Student: The target is the ribonuclease P protein component from a Gammaproteobacteria bacterium, with this sequence: MLTGRFTRQQRLTQASDFQNVFANPCVKQGDASMLLLGKKNNQETARLGLAVAKKQLKLAVSRNRFKRLTRESFRQHLNVIKGFDIVVVARSGALRKTNQELLELLSKNWHILSKKCEN
The starting binder, which serves as the first template, has this sequence: QSWRELVREFERRYGNNPEIREEMRKNQPLLESGFDAFVDSDKISGELRILFLRFLEEKGEMEIDYQ

Modelled complex:
């Protein structure tokens, strides 16, 4: 009984967080490797969402690699992006990039994102 | 499953909602053109994008992770 209700509330809350970013992002930044959608939150922290479609990255190892690199870079840039909710969408161009190239691209994109959003 | 088949299945599941049906009808060519057009478009409401992304997650076509 409680398990079903608890699970539904957690999903709706997380869907609402994604809706807020997708409905009213203050910034879109990206290229063929990734798309970042950002929105100011009213907090001192940053929050990250990841969206990885199988039609973009067909192999599970590729999807897990993208997620790991993104989470790693996110943790390294918290001071740059504090106050933002950010959704990172993986794109197929990531398959053609090395780990170092993706980390450099993520670093660039965090800094651009933090400068474009007015609030 | 092809992108078109996913879009058609989404329409079957949610097309009884008149607001969703109207928006899908207005944006049919964009919705059918592919993932990149769908995720990048300013013409599709955030609400429809989220609903379709959640649908794709339920179908096993999209992995959505939160921090």
């Amino acid at each position: 009984m409680l398990t079903g209700r608890f699970t539904r509330q957690q999903r709706l809350t997380q869907a609402s967080d994604f809706q807020n970013v997708f409905a009213n992002p203050c910034v879109k930044q990206g290229d063929a490797s990734m798309l970042l959608l950002g929105k100011k939150n009213n907090q001192e922290t940053a929050r990250l969402g990841l969206a990885v479609a199988k039609k973009q990255l067909k192999l599970a190892v590729s999807r897990n690699r993208f997620k790991r690199l993104t989470r790693e870079s996110f943790r390294q840039h918290l001071n740059v992006i504090k106050g933002f909710d950010i959704v990172v969408v993986a794109r197929s161009g990531a398959l053609r990039k090395t780990n170092q190239e993706l980390l450099e691209l993520l670093s660039k994109n965090w800094h651009i994102l933090s400068k474009k959003c007015e609030n | 499953q092809s992108w078109r088949e996913l879009v058609r299945e989404f329409e079957r599941r949610y097309g009884n909602n008149p607001e969703i049906r109207e928006e899908m009808r207005k944006n049919q060519p964009l919705l059918e053109s592919g993932f990149d057009a769908f995720v990048d478009s300013d013409k599709i409401s955030g609400e429809l994008r989220i609903l379709f992304l959640r649908f794709l997650e339920e179908k096993g076509e999209m992995e959505i992770d939160y921090q």
Both the structures and the effects on binding discussed here are computed estimates, and no experiment has tested them. The first variant joins two edits, Ala37Pro/Ile50Met, in the binder's third and fourth helices. Is there any binding benefit from the pair?

Tutor: None; the prediction makes it a liability, so the template stays as it is. Binder residue 37 has no steady contact with the target as either Ala or Pro. Binder Ile50 rests against target Phe18, Gln19 and Phe22, while Met50 keeps only Gln19 and Phe22. Further off, binder Phe35 loses its contacts with target Ala53 and Gln56. Proline often disturbs helices, which may contribute, but nothing here separates the two edits.

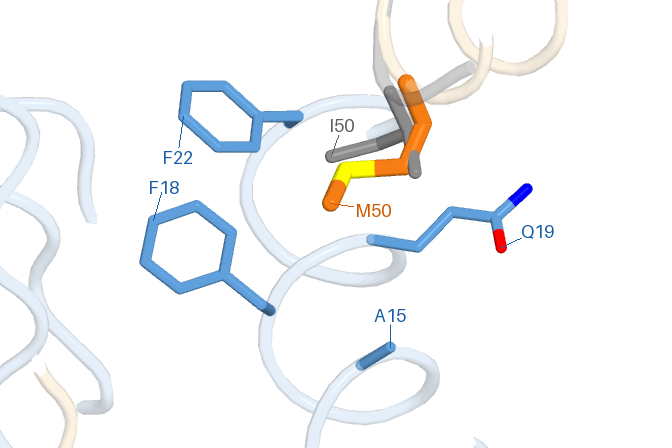
Close-up of binder Ile50Met, with the old side chain in gray, the new one in orange and target residues Ala15, Phe18, Gln19 and Phe22 in blue. In every panel, a dashed line is a polar contact in that particular model; some don't hold up in repeat predictions, and the text doesn't count them.

Student: Next is Glu61Tyr, in the loop just before the binder's C-terminal strand. Characterise its binding outcome.

Tutor: Impaired binding, by prediction, and the edit is not kept. In the template, binder Glu61 forms a salt bridge with target Lys55, and its backbone pairs with the backbone of target Lys54. Tyr61 keeps the backbone pairing and lies against target Ala53 and Lys55, but it has no charge to offer the lysine. Losing that charge pair is a likely reason, and the new aromatic contacts don't appear to make up for it.

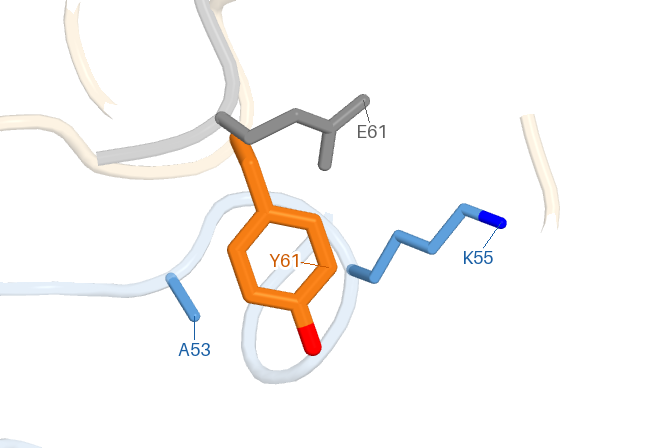
Close-up of binder Glu61Tyr, the old binder laid onto the new pose, with target residues Ala53 and Lys55.

Student: Tyr66Arg changes a residue near the end of that strand. Where does this variant stand relative to the template in terms of binding the target?

Tutor: About level with it, according to the prediction, so the template keeps Tyr66. The tyrosine touches target Gln14 and Phe18; the arginine keeps Phe18 and gives up Gln14. Arginine's long carbon chain can still cover a phenylalanine, which may be why so large a change in character costs so little.

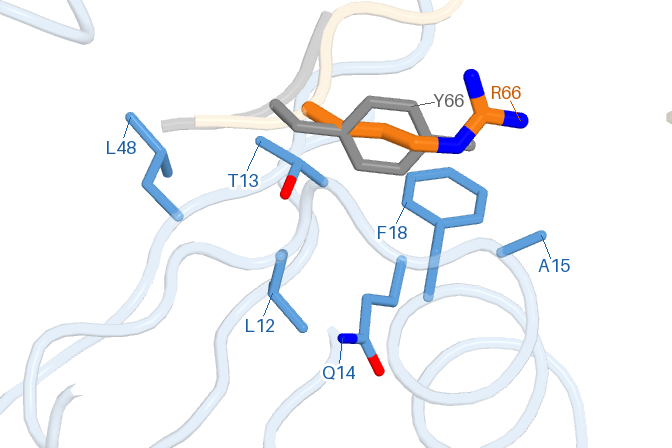
Close-up of binder Tyr66Arg, with target residues Leu12, Thr13, Gln14, Ala15, Phe18 and Leu48.

Student: Asp40Trp puts a large aromatic at the end of the binder's third helix. If the variant were made, would it lose grip on the target?

Tutor: No, its grip is predicted to tighten, and Trp40 joins the template. Asp40 reaches the target only through its backbone, which hydrogen-bonds to target Lys28. Trp40 keeps that bond and adds contacts with target Phe22, Leu35, Leu37, Ala51 and Val89. Those are all nonpolar residues, so a broad aromatic side chain plausibly suits them far better than a charged one.

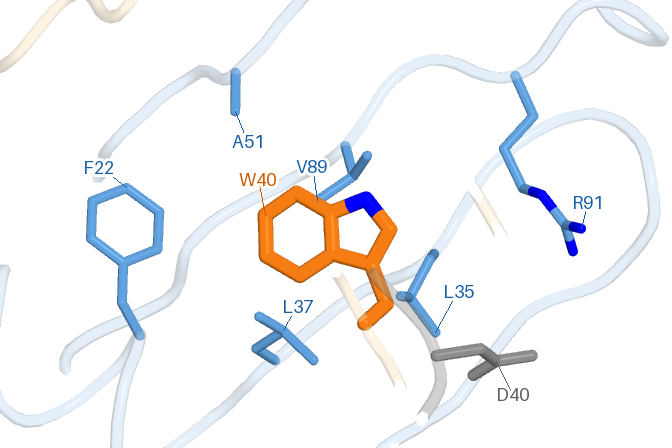
Close-up of binder Asp40Trp, with target residues Phe22, Leu35, Leu37, Ala51, Val89 and Arg91.

Student: With Trp40 in place, consider Asp36Glu/Glu61Asp, which swaps one acid for another at two sites, helix 3 and the loop. Is binding to the target enhanced?

Tutor: No, it is greatly diminished in the prediction, and neither edit is carried forward. Binder Asp36 has a salt bridge with target Arg91; Glu36 touches Arg91 and hydrogen-bonds to target Gln56, but the salt bridge is no longer seen. Asp61 keeps the backbone pairing with target Lys54 and loses the salt bridge with target Lys55. Both sites keep their charge, so side-chain length may matter, though this variant can't say at which site.

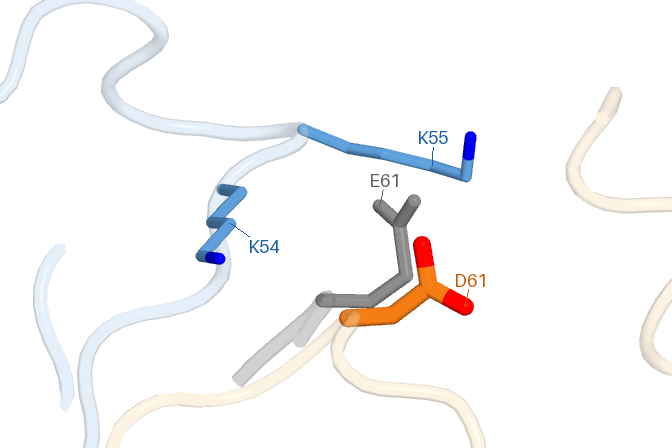
Close-up of binder Glu61Asp, with target residues Lys54 and Lys55.

Student: Ile64Pro falls in the middle of the C-terminal strand. What would you expect it to do to the strength of binding, if anything?

Tutor: Probably weaken it, going by the prediction, so Ile64 stays. The isoleucine touches target Phe22, whereas the proline touches target Phe18. Elsewhere, Trp40 of the binder loses target Val89, and the backbone hydrogen bond from binder Gln1 to target Lys55 disappears. Proline is generally a poor fit within a strand, which is a reasonable suspicion here, even though the neighboring strand pairings are not among the listed losses.

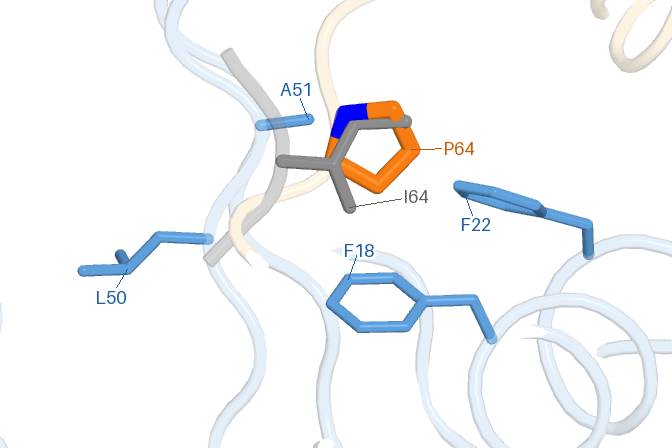
Close-up of binder Ile64Pro, with target residues Phe18, Phe22, Leu50 and Ala51.

Student: Trp3Gln/Phe38Val trims two aromatics, one in the binder's first helix and one in its third. Is there any binding benefit from it?

Tutor: Yes, a predicted benefit, and both edits enter the template. Trp3 only grazes target Lys55, while Gln3 settles against it, and binder Leu6 now reaches the same lysine. Residue 38 has no steady target contact before or after. A polar glutamine may sit more comfortably beside a lysine, but the edits come together, so neither can claim the gain.

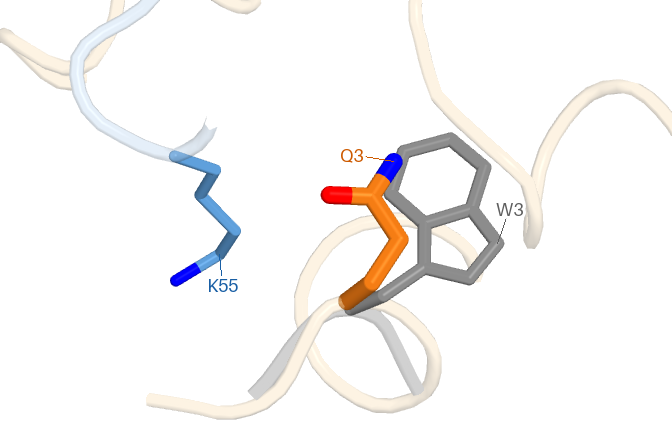
Close-up of binder Trp3Gln, with target residue Lys55.

Student: Glu61Asp now comes alone, on the updated template. Characterise its binding outcome.

Tutor: Strongly impaired binding, as predicted, and Glu61 is retained. Asp61 still pairs with the backbone of target Lys54 but loses the salt bridge with target Lys55. Binder Gln1 and Leu6 also lose their hold on that lysine, although Gln3 gains a hydrogen bond to it. Aspartate is one carbon shorter than glutamate, so it may simply fall short. This edit alone is enough for a large predicted loss, which makes it a strong suspect in the earlier pair.

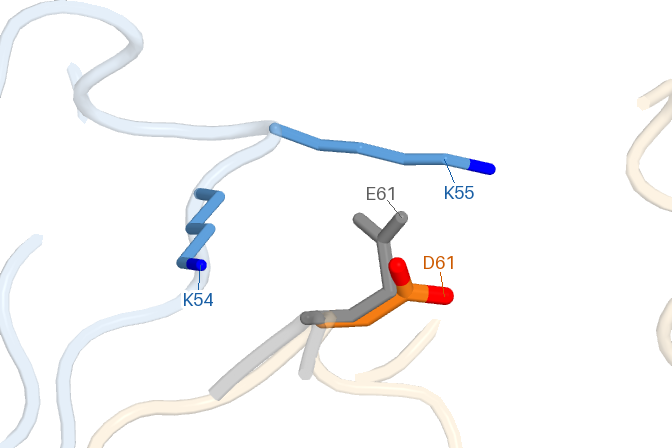
Close-up of binder Glu61Asp on the updated template, with target residues Lys54 and Lys55.

Student: Asp36Ile/Ile64Val joins an edit in helix 3 to one in the strand. Where does this variant stand relative to the template in terms of binding the target?

Tutor: Behind it, in the prediction, so neither edit is adopted. Asp36 has a salt bridge with target Arg91 and a hydrogen bond to target Gln56. Ile36 gives up both, touching target Leu35 and Arg91 instead. Val64 keeps the contact with target Phe18 that Ile64 has. The lost charge at position 36 is the likelier cause, though the pair is not split.

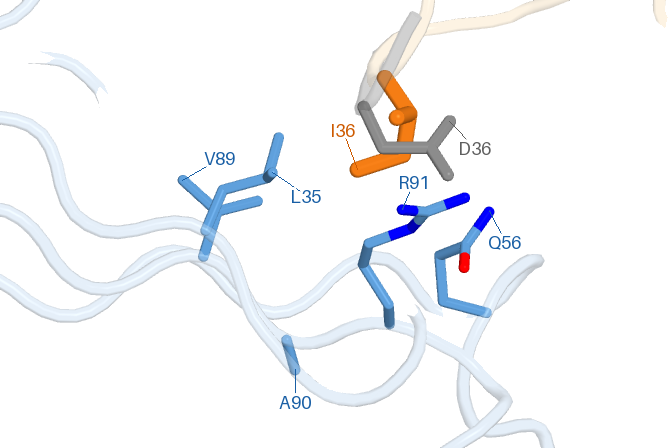
Close-up of binder Asp36Ile, with target residues Leu35, Gln56, Val89, Ala90 and Arg91.

Student: Leu53Tyr enlarges a residue in the binder's fourth helix. If the variant were made, would it lose grip on the target?

Tutor: Yes, its grip is predicted to loosen by a wide margin, and Leu53 remains. The leucine nestles against target Phe18 and Phe22. With tyrosine, the modeling finds no placement on the target that can be trusted, so there are no new contacts to interpret. A bulkier, more polar side chain may not fit in that space.

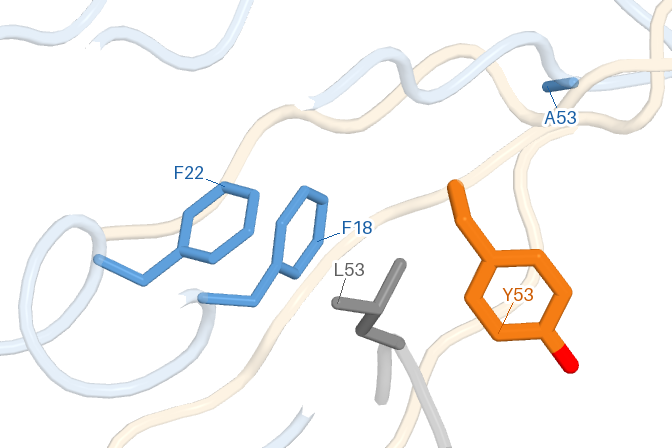
Close-up of binder Leu53Tyr, the variant laid onto the earlier design's pose, with target residues Phe18, Phe22 and Ala53.

Student: Glu61Ala cuts the loop residue down to a methyl group. Is binding to the target enhanced by this variant?

Tutor: No, the prediction has it much diminished, and the template is unchanged. Glu61's salt bridge with target Lys55 goes, and so does its backbone pairing with target Lys54; Ala61 makes only glancing contact with target Ala53 and Lys54. Binder Gln3 and Leu6 lose Lys55 as well. An alanine has neither the charge nor the reach to hold a lysine, which fits the size of the drop.

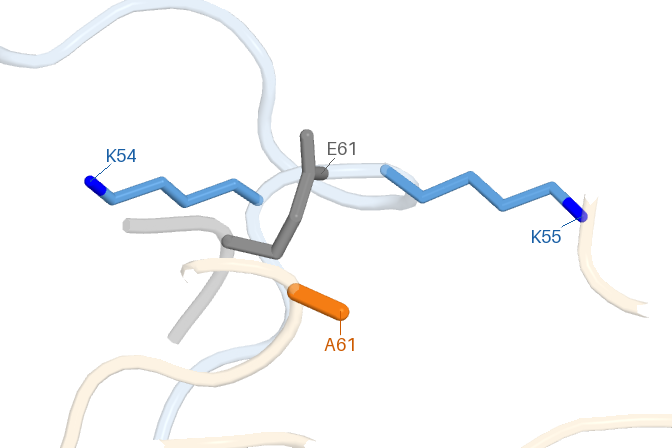
Close-up of binder Glu61Ala, with target residues Lys54 and Lys55.

Student: Trp40Asp/Ile50Met restores the original aspartate in helix 3 and places a methionine in helix 4. What would you expect it to do to the strength of binding, if anything?

Tutor: Probably weaken it a great deal, on the prediction, so Trp40 and Ile50 both stay. Trp40 lies over target Lys28, Gln29 and Leu35, and its backbone hydrogen-bonds to Lys28. Asp40 loses all of that and gains a salt bridge with target Arg91. Residue 50 touches target Gln19 and Ala23 either way. The missing aromatic surface is the likelier cause, in keeping with the gain when Trp40 first appears, though the two edits are not separated.

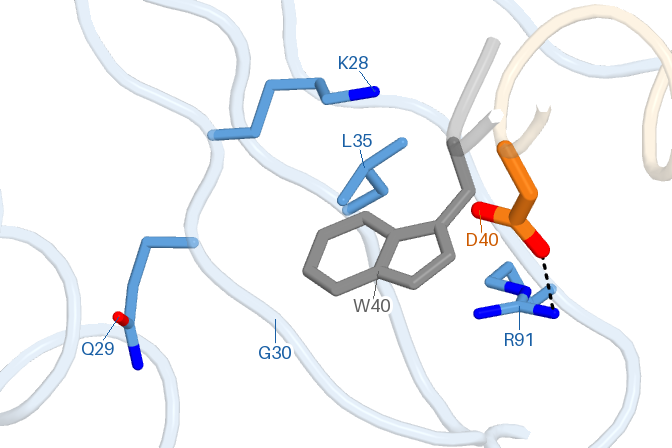
Close-up of binder Trp40Asp, with target residues Lys28, Gln29, Gly30, Leu35 and Arg91.

Student: Glu61Met keeps roughly the length of glutamate but drops its charge. Is there any binding benefit from it?

Tutor: None; it is a predicted liability, and Glu61 stays. Met61 preserves the backbone pairing with target Lys54, but the salt bridge with target Lys55 is gone. Binder Gln1 and Leu6 lose contact with Lys55 too, while Gln3 gains a hydrogen bond to it. Similar length without the charge doesn't seem to be enough.

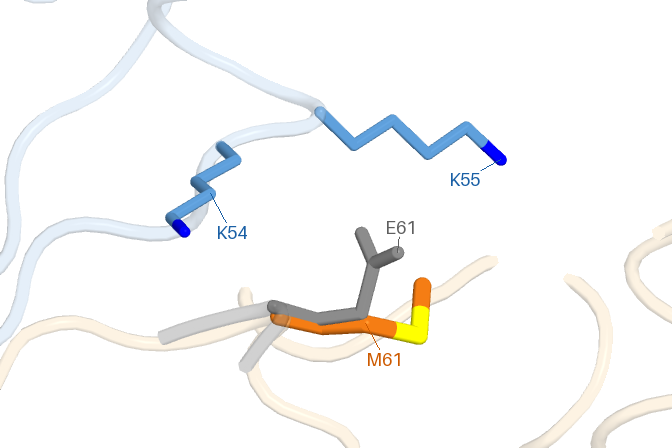
Close-up of binder Glu61Met, with target residues Lys54 and Lys55.

Student: Leu53Ala/Tyr66Phe shrinks a helix 4 residue and takes the hydroxyl off the strand's aromatic. Characterise its binding outcome.

Tutor: Improved binding, by prediction, and both edits join the template. Ala53 keeps target Phe22 and lets go of target Phe18. Phe66 keeps target Ala15 and Phe18 and lets go of target Gln14. Binder Gln1 and Leu6 also lose Lys55, so the contacts, which are fewer overall, don't explain the gain. Phenylalanine may be better suited to a greasy patch than tyrosine, but the edits arrive together and the credit can't be divided.

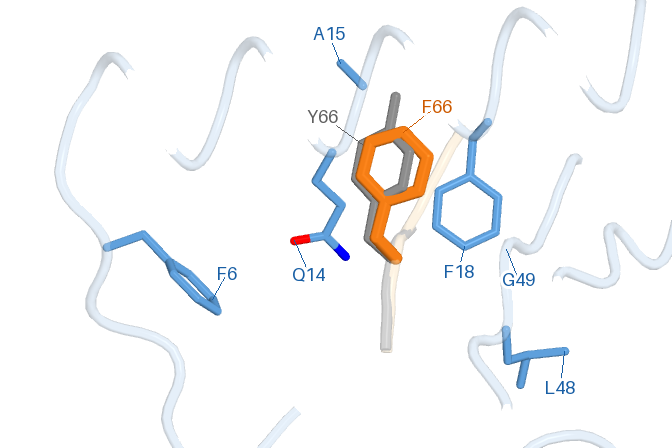
Close-up of binder Tyr66Phe, with target residues Phe6, Gln14, Ala15, Phe18, Leu48 and Gly49.

Student: Gln67Met alters the binder's last residue. Where does this variant stand relative to the template in terms of binding the target?

Tutor: Roughly level with it, as predicted, so Gln67 is kept. Both residues pair through the backbone with target Leu48 and touch target Leu48, Arg71 and Phe74. Methionine gives up the glutamine's hydrogen bond to Arg71 and gains contact with target Arg75. One polar contact lost against some added nonpolar contact may come out even.

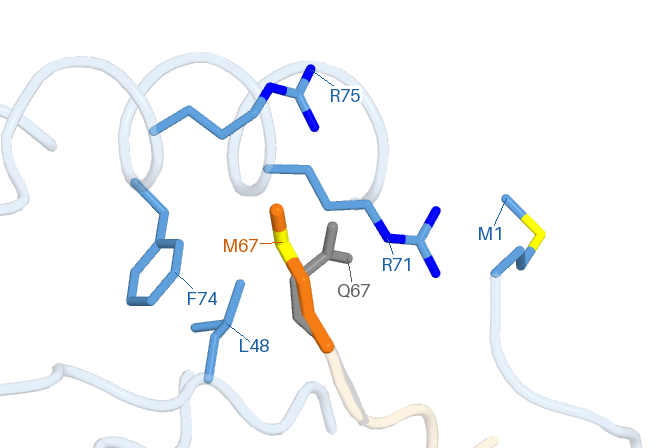
Close-up of binder Gln67Met, with target residues Met1, Leu48, Arg71, Phe74 and Arg75.

Student: Glu32Tyr/Ser33Asn edits two neighbors in the binder's second helix. If the variant were made, would it lose grip on the target?

Tutor: No, its grip is predicted to stay about the same, and the template doesn't change. Before and after, both residues come no closer than the fringe of target Lys55. Side chains that hardly meet the target have little to gain or lose there.

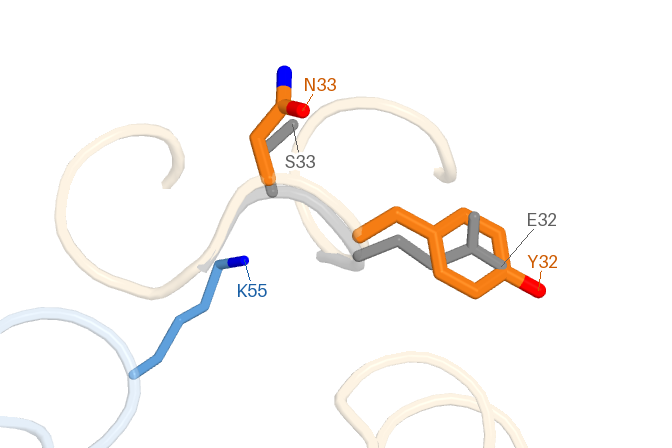
Close-up of binder Glu32Tyr/Ser33Asn, with target residue Lys55.

Student: Asp36Glu/Glu61Ile lengthens the helix 3 acid and makes the loop residue nonpolar. Is binding to the target enhanced by this variant?

Tutor: No, it is predicted to be much diminished, and neither edit is kept. Glu36 holds the salt bridge with target Arg91 but loses the hydrogen bond to target Gln56. Ile61 keeps the backbone pairing with target Lys54. In this template Glu61 no longer shows a salt bridge with Lys55, so the contacts at 61 look unchanged. Losses appear elsewhere: Gln3 leaves Lys55, and Met62 leaves target Val52. Removing a negative charge near two lysines may still hurt, but the cause is unsettled.

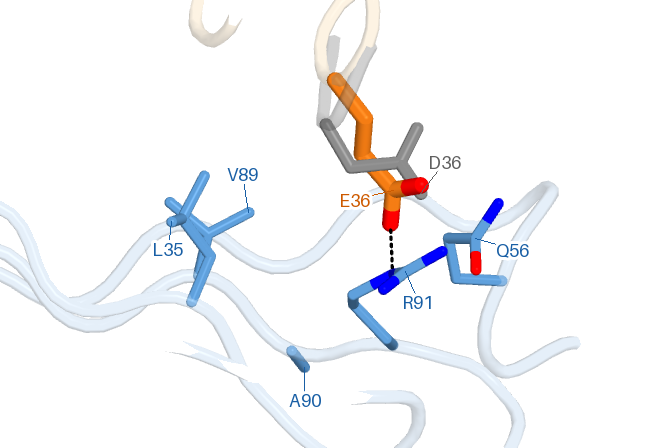
Close-up of binder Asp36Glu, with target residues Leu35, Gln56, Val89, Ala90 and Arg91.

Student: Ile50Val takes one carbon off a helix 4 residue. What would you expect it to do to the strength of binding, if anything?

Tutor: Probably nothing much, judging by the prediction, so Ile50 stays. Isoleucine and valine both touch target Gln19 and Ala23. They are close in size and equally nonpolar, which fits the flat result.

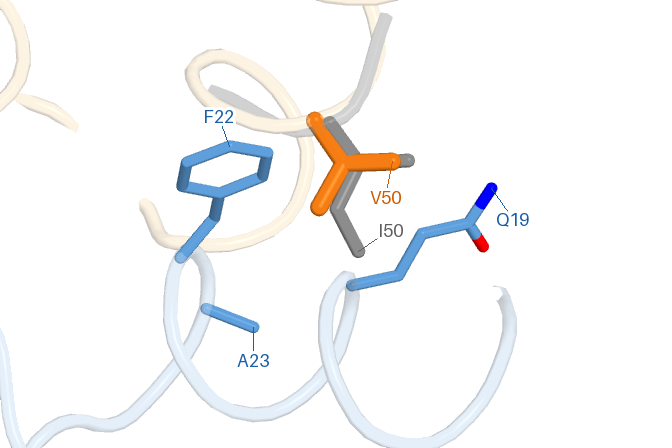
Close-up of binder Ile50Val, with target residues Gln19, Phe22 and Ala23.

Student: Asp65Trp replaces an acid in the strand with the largest aromatic. Is there any binding benefit from it?

Tutor: None; it is a severe liability in the prediction, and Asp65 stays. The aspartate forms salt bridges with target Lys67 and Arg71, and its backbone pairs with target Leu50. With tryptophan, the modeling gives no dependable placement on the target. A neutral, bulky side chain can't answer two positive charges, which is a plausible reason.

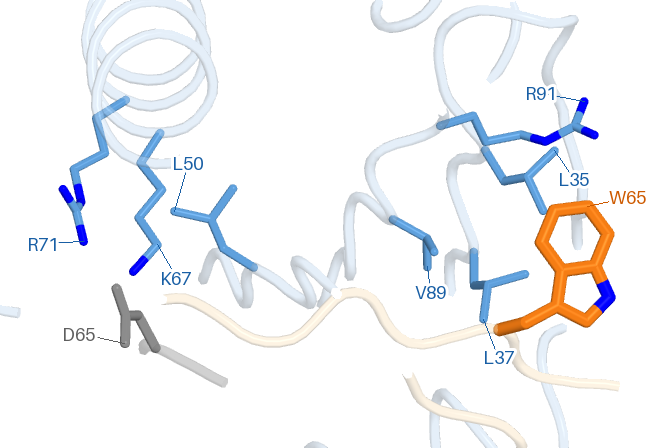
Close-up of binder Asp65Trp, the variant laid onto the earlier design's pose, with target residues Leu35, Leu37, Leu50, Lys67, Arg71, Val89 and Arg91.

Student: Which design is the best overall, then?

Tutor: The template after Leu53Ala/Tyr66Phe. It differs from the start by Trp3Gln, Phe38Val, Asp40Trp, Leu53Ala and Tyr66Phe, and it is predicted to bind far better than the start does.
Its sequence is: QSQRELVREFERRYGNNPEIREEMRKNQPLLESGFDAVVWSDKISGELRILFARFLEEKGEMEIDFQ

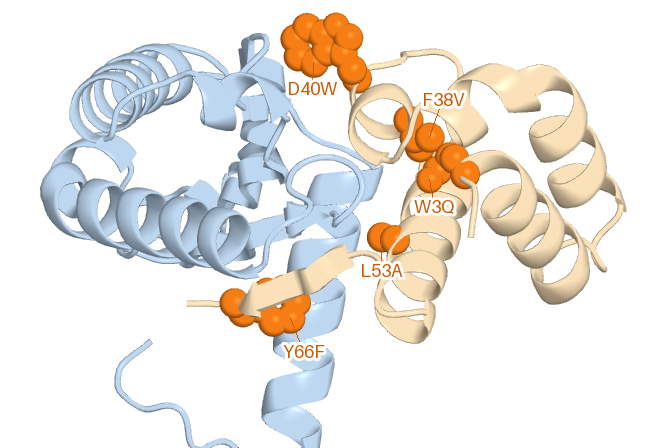
The whole final complex, with the target in pale blue, the binder in pale orange and the side chains that differ from the start as orange spheres.

Student: What does this target want from a binder?

Tutor: The predictions favor a strand with acids facing the target's basic patch. Binder residues 63, 65 and 67 pair through their backbones with target Val52, Leu50 and Leu48, while Glu63 and Asp65 answer target Arg63, Lys67 and Arg71. Asp65 should stay acidic; Glu63 is never varied, so its importance is inferred from its contacts.

Position 61 favors glutamate. Tyr, Met, Ala and even Asp are each predicted to be worse alone, and Ile does badly alongside Asp36Glu. The salt bridge with target Lys55 explains much of this, but not all, since it is absent from the final model. Position 36 appears to want an acid near target Arg91, probably aspartate, though its edits are only ever tried in pairs.

Position 40 wants a broad aromatic beside target Leu35. Position 66 suits an aromatic against target Ala15 and Phe18, although arginine holds level in the starting design. Position 50 takes Ile or Val equally well. At 53, near target Phe22, alanine is accepted as part of a winning pair, while tyrosine is one to avoid. So is proline at 64. Positions 32, 33 and 67 look tolerant, which leaves them freer for other needs.